Engineer: The target is a transthyretin-like family protein from Onchocercidae: MRHSYVPVELMIIILMMLVRRNNCATETTKSPYRITVEGRMMCGTKGAYAVLLNTFEEVKYIKYGNMEKGILRTSAFFLSERNGEFSVQGTRYATDHKIYLNITHHCVPNDKRDIQKNCFMQVIHEIKADPRTVLYDLHDVGLETAHYQSPEVKCIDWPYKYPKFHKTVRDDL

The starting minibinder is: MKKLIVNVYDKKTKEHRQFEMEYDPDLSVDEILKEVVKEIEKRFGIKNLNAKIDLGYGMLPDHLAIASSDNYQISLNKVED

Modelled complex:
Amino acid sequence: MRHSYVPVELMIIILMMLVRRNNCATETTKSPYRITVEGRMMCGTKGAYAVLLNTFEEVKYIKYGNMEKGILRTSAFFLSERNGEFSVQGTRYATDHKIYLNITHHCVPNDKRDIQKNCFMQVIHEIKADPRTVLYDLHDVGLETAHYQSPEVKCIDWPYKYPKFHKTVRDDL
Amino acid sequence: MKKLIVNVYDKKTKEHRQFEMEYDPDLSVDEILKEVVKEIEKRFGIKNLNAKIDLGYGMLPDHLAIASSDNYQISLNKVED
Repeated sequence: MRHSYVPVELMIIILMMLVRRNNCATETTKSPYRITVEGRMMCGTKGAYAVLLNTFEEVKYIKYGNMEKGILRTSAFFLSERNGEFSVQGTRYATDHKIYLNITHHCVPNDKRDIQKNCFMQVIHEIKADPRTVLYDLHDVGLETAHYQSPEVKCIDWPYKYPKFHKTVRDDL
Repeated sequence: MKKLIVNVYDKKTKEHRQFEMEYDPDLSVDEILKEVVKEIEKRFGIKNLNAKIDLGYGMLPDHLAIASSDNYQISLNKVED
């Protein structure tokens, strides 16, 4: 299967393969705690299509002798299916790191909606699961309920532009 | 070249797969997706993936794209060095 038997090219390919193999091994050893968060996003009785889900890890560190809030590291994104189903992976690199699910959705009360704009809410909840948990099933997620509603509604013009990222605020669920 | 995390969700099997790859940040998102699709097809033995970019709400600094086909959803995250 070798394309070339030239010694120099072979040595370069072997060296690149060794580097890639080490990167793959590092890649597998750099993500020891993965969790799949599943469920179905609902707005009332209907599945909520195109809900943006992303998982992120809070990494703690100490700065200037004081405990600081950690850096937020995004693990994955998922866009809910037409029937509201979703499946998104989160990753933690240490047992004492927290993992959160950000939910960006359009299940906005009618009195807060501008029908000529893209109106959405963002809600962030901690996934409180043992690091060895590999599957976390939320079942049906009622976006219209207070737990998944935000006091702020953002409405942006069409066509869509990326909304400004809200800094993650830790939400003690 | 910069690093990209690729997440591949198989809608039929409900399986998640993830890998890192290098990408040229000067390419358009469509050009980057074309390279990502080729890599997915190579690594996982998938034929004619034909993923198209979906319109989604991203977290700007590390979000690049979400793309889908009939059987897969793909998420592309930039990796900070």

Analyst: Every structure and outcome here is a computed prediction, with no lab measurement behind it.

Engineer: The first round changes binder tyrosine 57 to isoleucine. This loop tyrosine grazes target Trp158. Your verdict: tighter, looser or the same?

Analyst: Predicted binding is about the same. Ile57 grazes target Tyr160 instead, and the binder shifts. The starting design remains the reference.

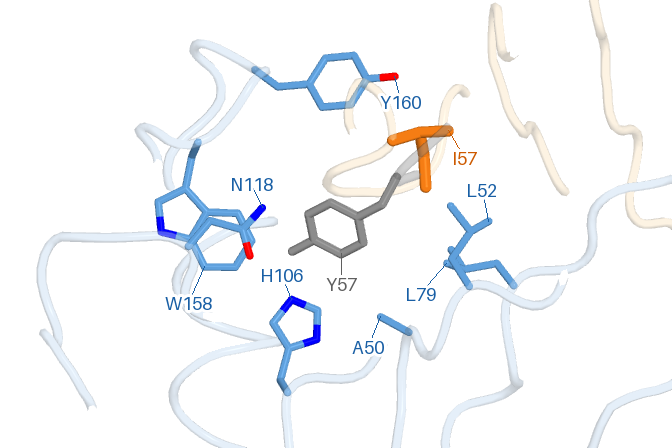
Tyrosine 57 to isoleucine, with the old side chain gray, the new one orange and target residues, including Trp158 and Tyr160, blue. Throughout, dashed lines are the polar contacts of just the one model drawn; the text counts only contacts that most of the models share.

Engineer: Next come aspartate 62 to glycine and glutamine 73 to leucine. Asp62 hydrogen-bonds to target Thr74, while Gln73 lies against target Phe78 and Leu79, bonding to the latter's backbone. Will the binder engage more strongly?

Analyst: No, far less strongly, as modelled. Gly62 has no steady contact, and Leu73 keeps only target Phe78. Losing both hydrogen bonds probably hurts, though I can't divide the blame.

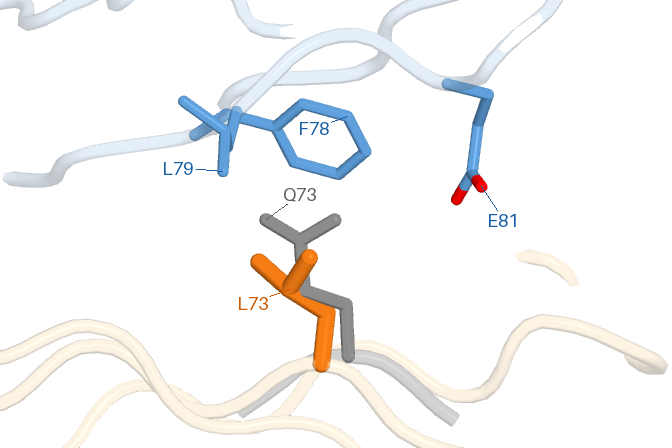
Glutamine 73 to leucine, beside target Phe78, Leu79 and Glu81.

Engineer: True or false: phenylalanine 19 to valine, at a strand position without steady target contact, changes binding very little.

Analyst: True, in the prediction. Val19 makes no steady contact either, although the pose moves and two hydrogen bonds to the target backbone disappear elsewhere.

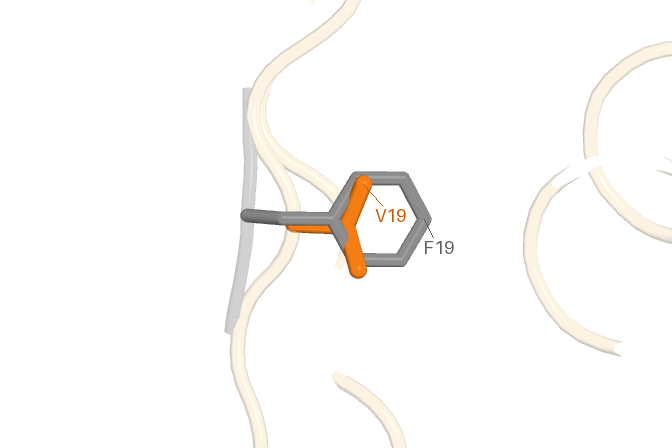
Phenylalanine 19 to valine, with the old binder overlaid on the new pose.

Engineer: Tighter or looser after changing that same phenylalanine 19 to asparagine?

Analyst: Neither is predicted. The pose shifts again, but Asn19 also stays off the target, which may explain the tolerance.

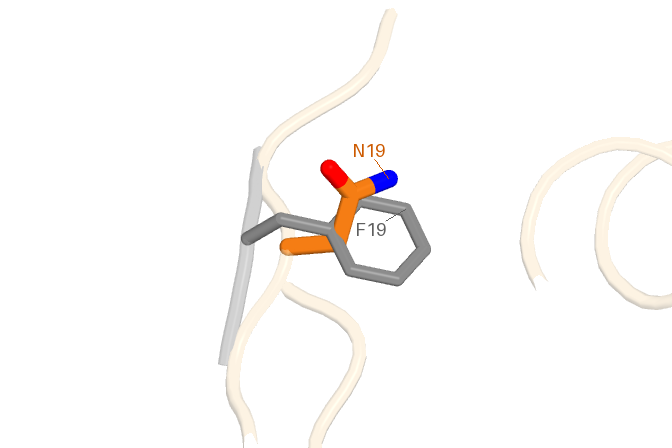
Phenylalanine 19 to asparagine, with the old binder overlaid on the new pose.

Engineer: Binder Asn77, on a strand, rests against target Phe77. What's the verdict on asparagine 77 to arginine?

Analyst: Tighter, as computed, so this becomes the reference. Arg77 hydrogen-bonds to the backbone of target Ser75, plausibly through its longer reach. The binder resettles, bringing its Asp54 onto target Leu79 while its Asp62 leaves target Thr74, so the new bond may be only part of the reason.

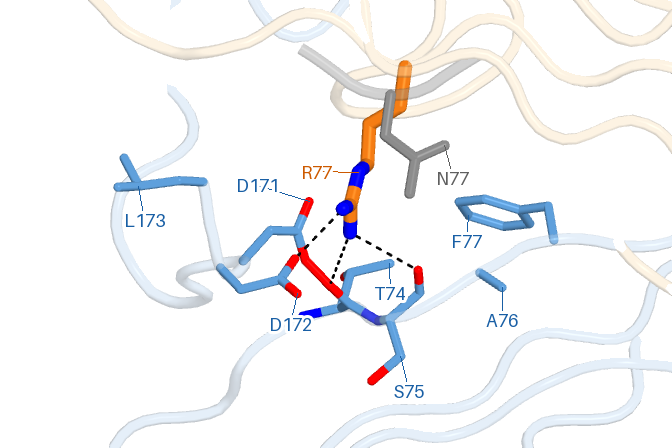
Asparagine 77 to arginine, near target Thr74, Ser75, Ala76 and Phe77.

Engineer: Loop residue His63 also leans on target Phe77. Will histidine 63 to leucine strengthen engagement?

Analyst: Yes, predicted binding is stronger, and the change is kept. Leu63 meets the same ring, which probably suits a fully nonpolar partner. The pose adjusts too, and binder Asp62 regains its bond to target Thr74.

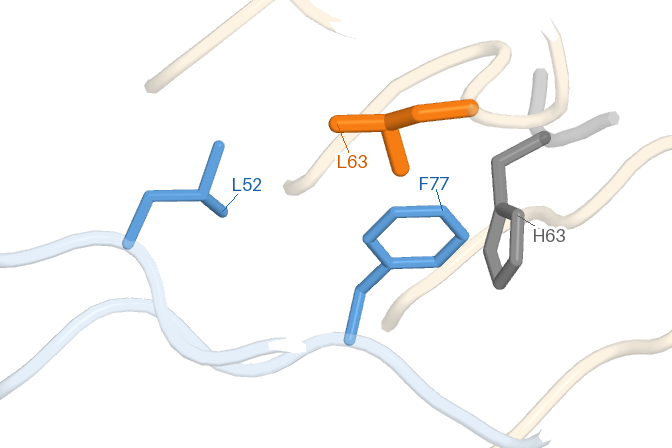
Histidine 63 to leucine, beside target Leu52 and Phe77.

Engineer: Binder Tyr57 now has no steady target contact. True or false: tyrosine 57 to proline makes little difference.

Analyst: True, as modelled. Pro57 settles against target Tyr160, and binder Met59 against target Leu52, but these contacts bring no clear benefit. The reference stands.

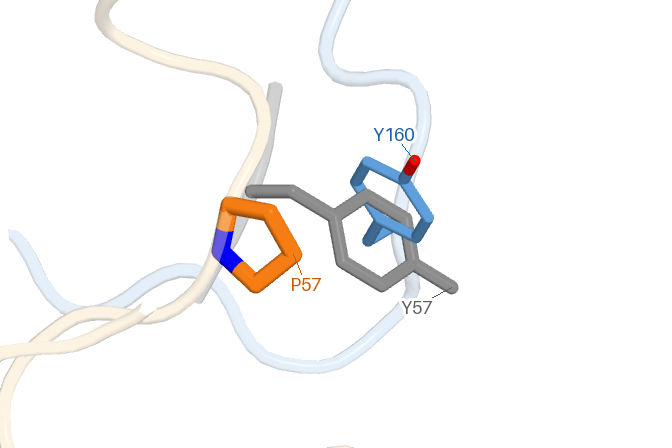
Tyrosine 57 to proline, beside target Tyr160.

Engineer: Strand residue Ile66 sits against target Phe78 and Leu79. Tighter or looser after isoleucine 66 to methionine?

Analyst: Looser, by prediction. Met66 keeps both partners and adds target Phe77, but the binder moves, and its His16 loses packing against target Ser87. The branched, less flexible isoleucine may seat the strand better, and it stays.

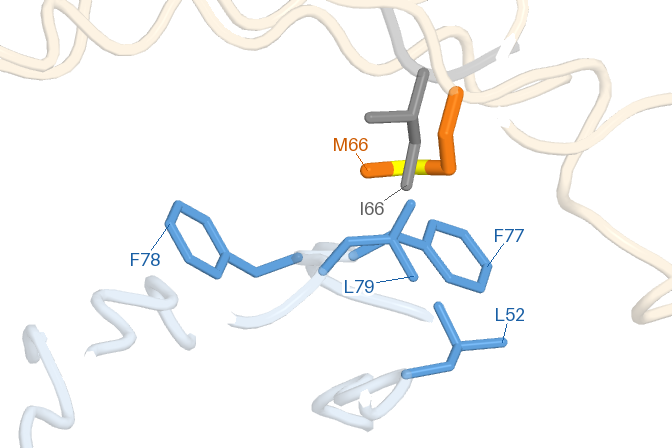
Isoleucine 66 to methionine, among target Leu52, Phe77, Phe78 and Leu79.

Engineer: This round pairs aspartate 54 to leucine with leucine 60 to histidine. Asp54, on a strand, just brushes target Leu79, while Leu60, in a loop, contacts target Leu52, Asn54 and Phe77. Your verdict?

Analyst: Tighter in the prediction, and both enter the reference. Leu54 nestles against target Leu79, while His60 retains only target Phe77. Replacing a charge beside a nonpolar side chain is a plausible gain, but neither change is tested alone.

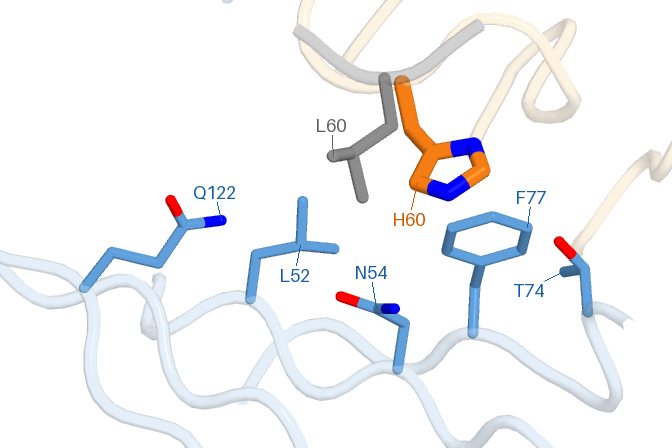
Leucine 60 to histidine, near target Leu52, Asn54 and Phe77.

Engineer: Loop residue Met59 lightly touches target Leu52 and Thr104. True or false: methionine 59 to phenylalanine leaves binding much as it is.

Analyst: True, as computed. Phe59 finds target Phe165 instead, apparently an even trade, so methionine stays.

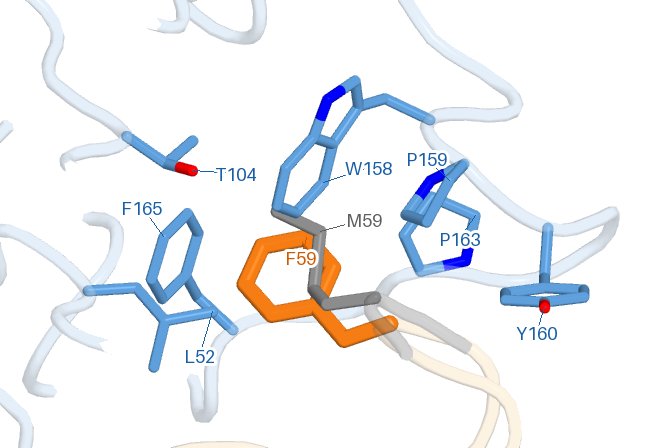
Methionine 59 to phenylalanine, near target Leu52, Thr104 and Phe165.

Engineer: Binder Ile66 still lies on target Phe78 and Leu79. Will isoleucine 66 to lysine give a stronger hold?

Analyst: No, a far weaker one is predicted. Lys66 reaches both residues in a shifted pose, so the contacts alone don't explain it. The likely cost is putting a flexible, charged side chain on a hydrophobic patch.

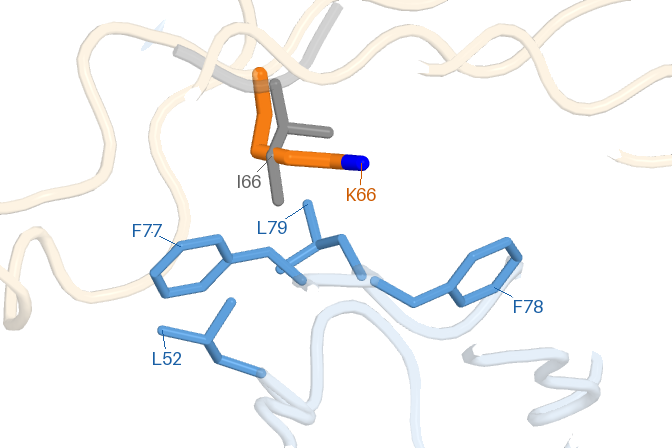
Isoleucine 66 to lysine, among target Leu52, Phe77, Phe78 and Leu79.

Engineer: Now leucine 54 to glutamate, with leucine 63 to valine. These leucines contact target Leu79 and Phe77, respectively. Tighter or looser?

Analyst: Looser, as modelled, so both leucines remain. Glu54 only skims target Tyr49, Leu79, Phe165 and Thr168. Val63 still meets target Phe77, but binder Ile66 loses target Phe78. The returning charge, the shorter valine or both could be responsible.

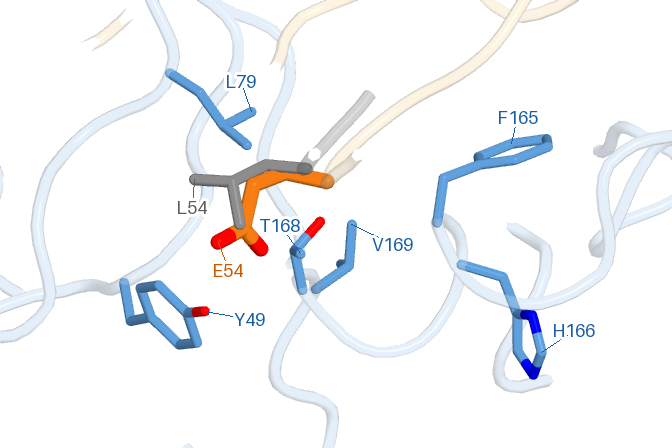
Leucine 54 to glutamate, near target Tyr49, Leu79, Phe165 and Thr168.

Engineer: Give me a verdict on tyrosine 57 to proline together with methionine 59 to leucine. Tyr57 lacks a steady partner, and Met59 grazes target Leu52 and Thr104.

Analyst: About the same predicted binding, so neither is kept. Pro57 brushes target Tyr162, and Leu59 fits against target Leu52, Phe120, Ile156 and Trp158. Why that extra packing earns nothing is unclear.

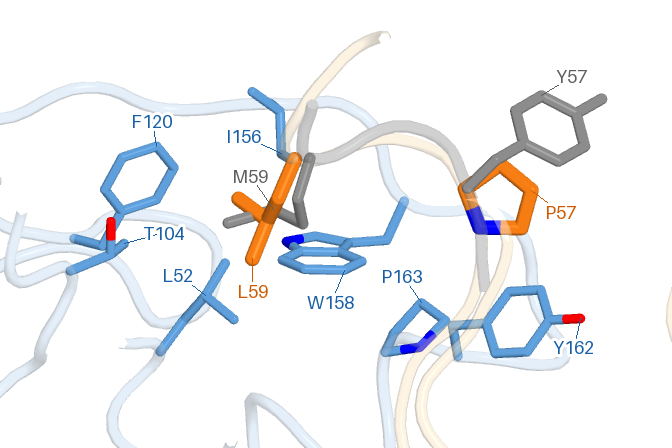
Methionine 59 to leucine and tyrosine 57 to proline, near target Leu52, Phe120, Ile156, Trp158 and Tyr162.

Engineer: Will tyrosine 57 to histidine, at that same unengaged position, make the binder hold more strongly?

Analyst: No, it's expected to hold about as strongly. His57 finds no lasting contact either, suggesting this position contributes little.

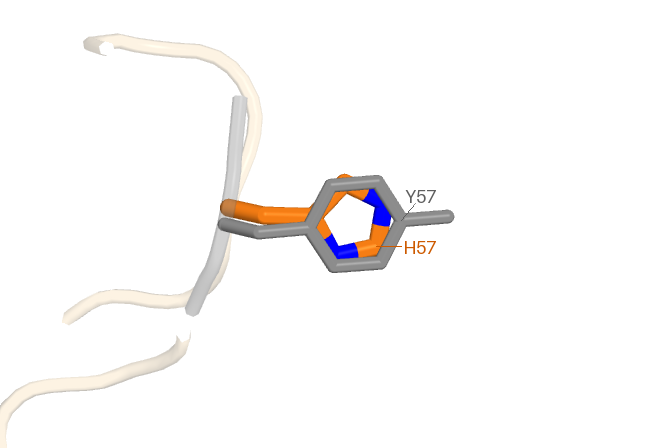
Tyrosine 57 to histidine, with no target residue close enough to draw.

Engineer: Strand residue Gln73 touches target Phe78 and Leu79, and now hydrogen-bonds to target Glu81 as well as the Leu79 backbone. True or false: glutamine 73 to tryptophan matters very little.

Analyst: False; predicted binding deteriorates sharply. Trp73 touches all three residues but makes neither bond. The pose shifts, and binder His16 loses its bond to the backbone of target Ser87. Bulk apparently can't replace glutamine's amide.

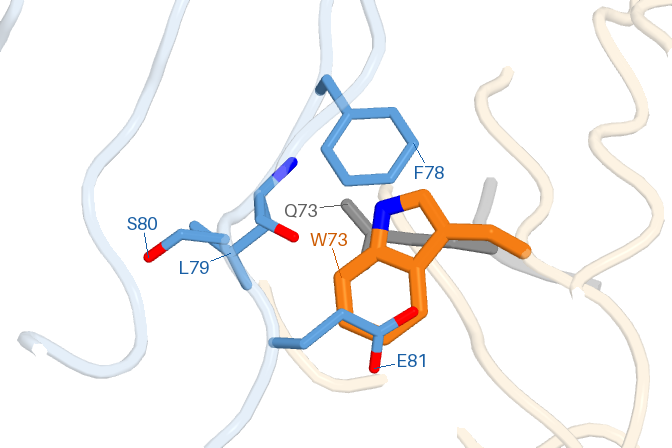
Glutamine 73 to tryptophan, beside target Phe78, Leu79, Ser80 and Glu81.

Engineer: Strand residue Gln18 just reaches target Arg34 and Gln89. Tighter or looser after glutamine 18 to glutamate?

Analyst: Neither, really, in the prediction. Glu18 forms a salt bridge with target Arg34, and binder Asn7 gains a hydrogen bond to target Gln89. The cost of stripping water from these groups may offset the gain. Glutamine stays.

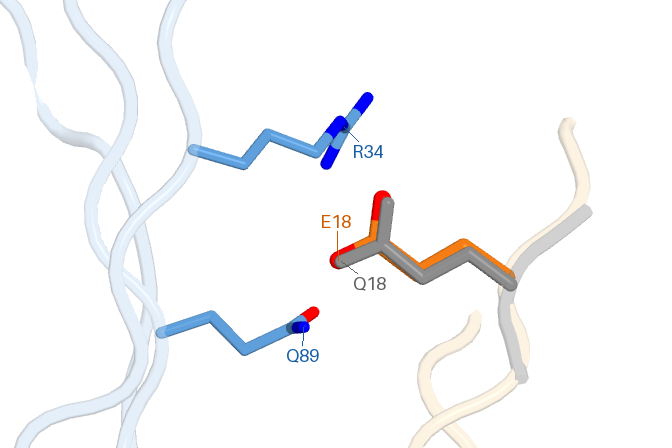
Glutamine 18 to glutamate, beside target Arg34 and Gln89.

Engineer: Which design is best overall?

Analyst: The one carrying asparagine 77 to arginine, histidine 63 to leucine, aspartate 54 to leucine and leucine 60 to histidine. Its interface is confidently modelled, and its predicted binding is far better than the starting design's: MKKLIVNVYDKKTKEHRQFEMEYDPDLSVDEILKEVVKEIEKRFGIKNLNAKILLGYGMHPDLLAIASSDNYQISLRKVED

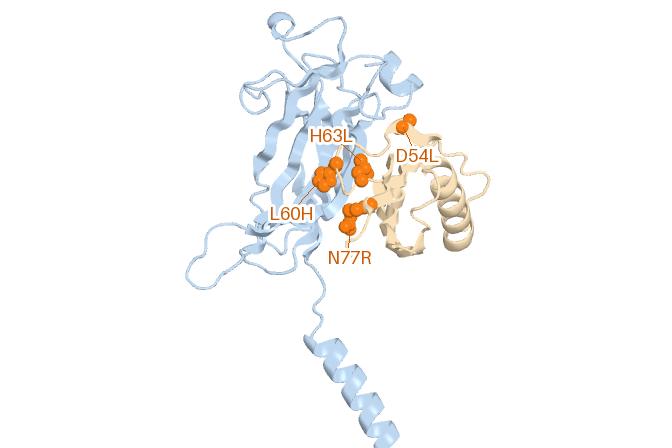
The final complex, with the target pale blue, the binder pale orange and the changed side chains as orange spheres.

Engineer: So what does this target want from a binder?

Analyst: The predictions favor nonpolar cover for the target strand bearing Phe77, Phe78 and Leu79. Binder Leu63 and Ile66 supply it, along with Leu54, whose apparent benefit can't be separated from that of His60.

They also favor hydrogen bonds around that patch: binder Gln73 to the target's Leu79 backbone and Glu81, and binder Arg77 to the target's Ser75 backbone. The final model also pairs binder Asp62, His16 and Lys11 with target Thr74, Ser87 and Glu81, respectively, and lays binder Tyr9 on target Phe78, though no round isolates those residues.

On the binder, the predictions argue against lysine or methionine at 66, against trading the amide at 73 for a hydrophobic side chain and, less certainly, against an acid at 54. Positions 18, 19, 57 and 59 tolerate the changes tried, but added contacts there bring no clear gain in predicted binding.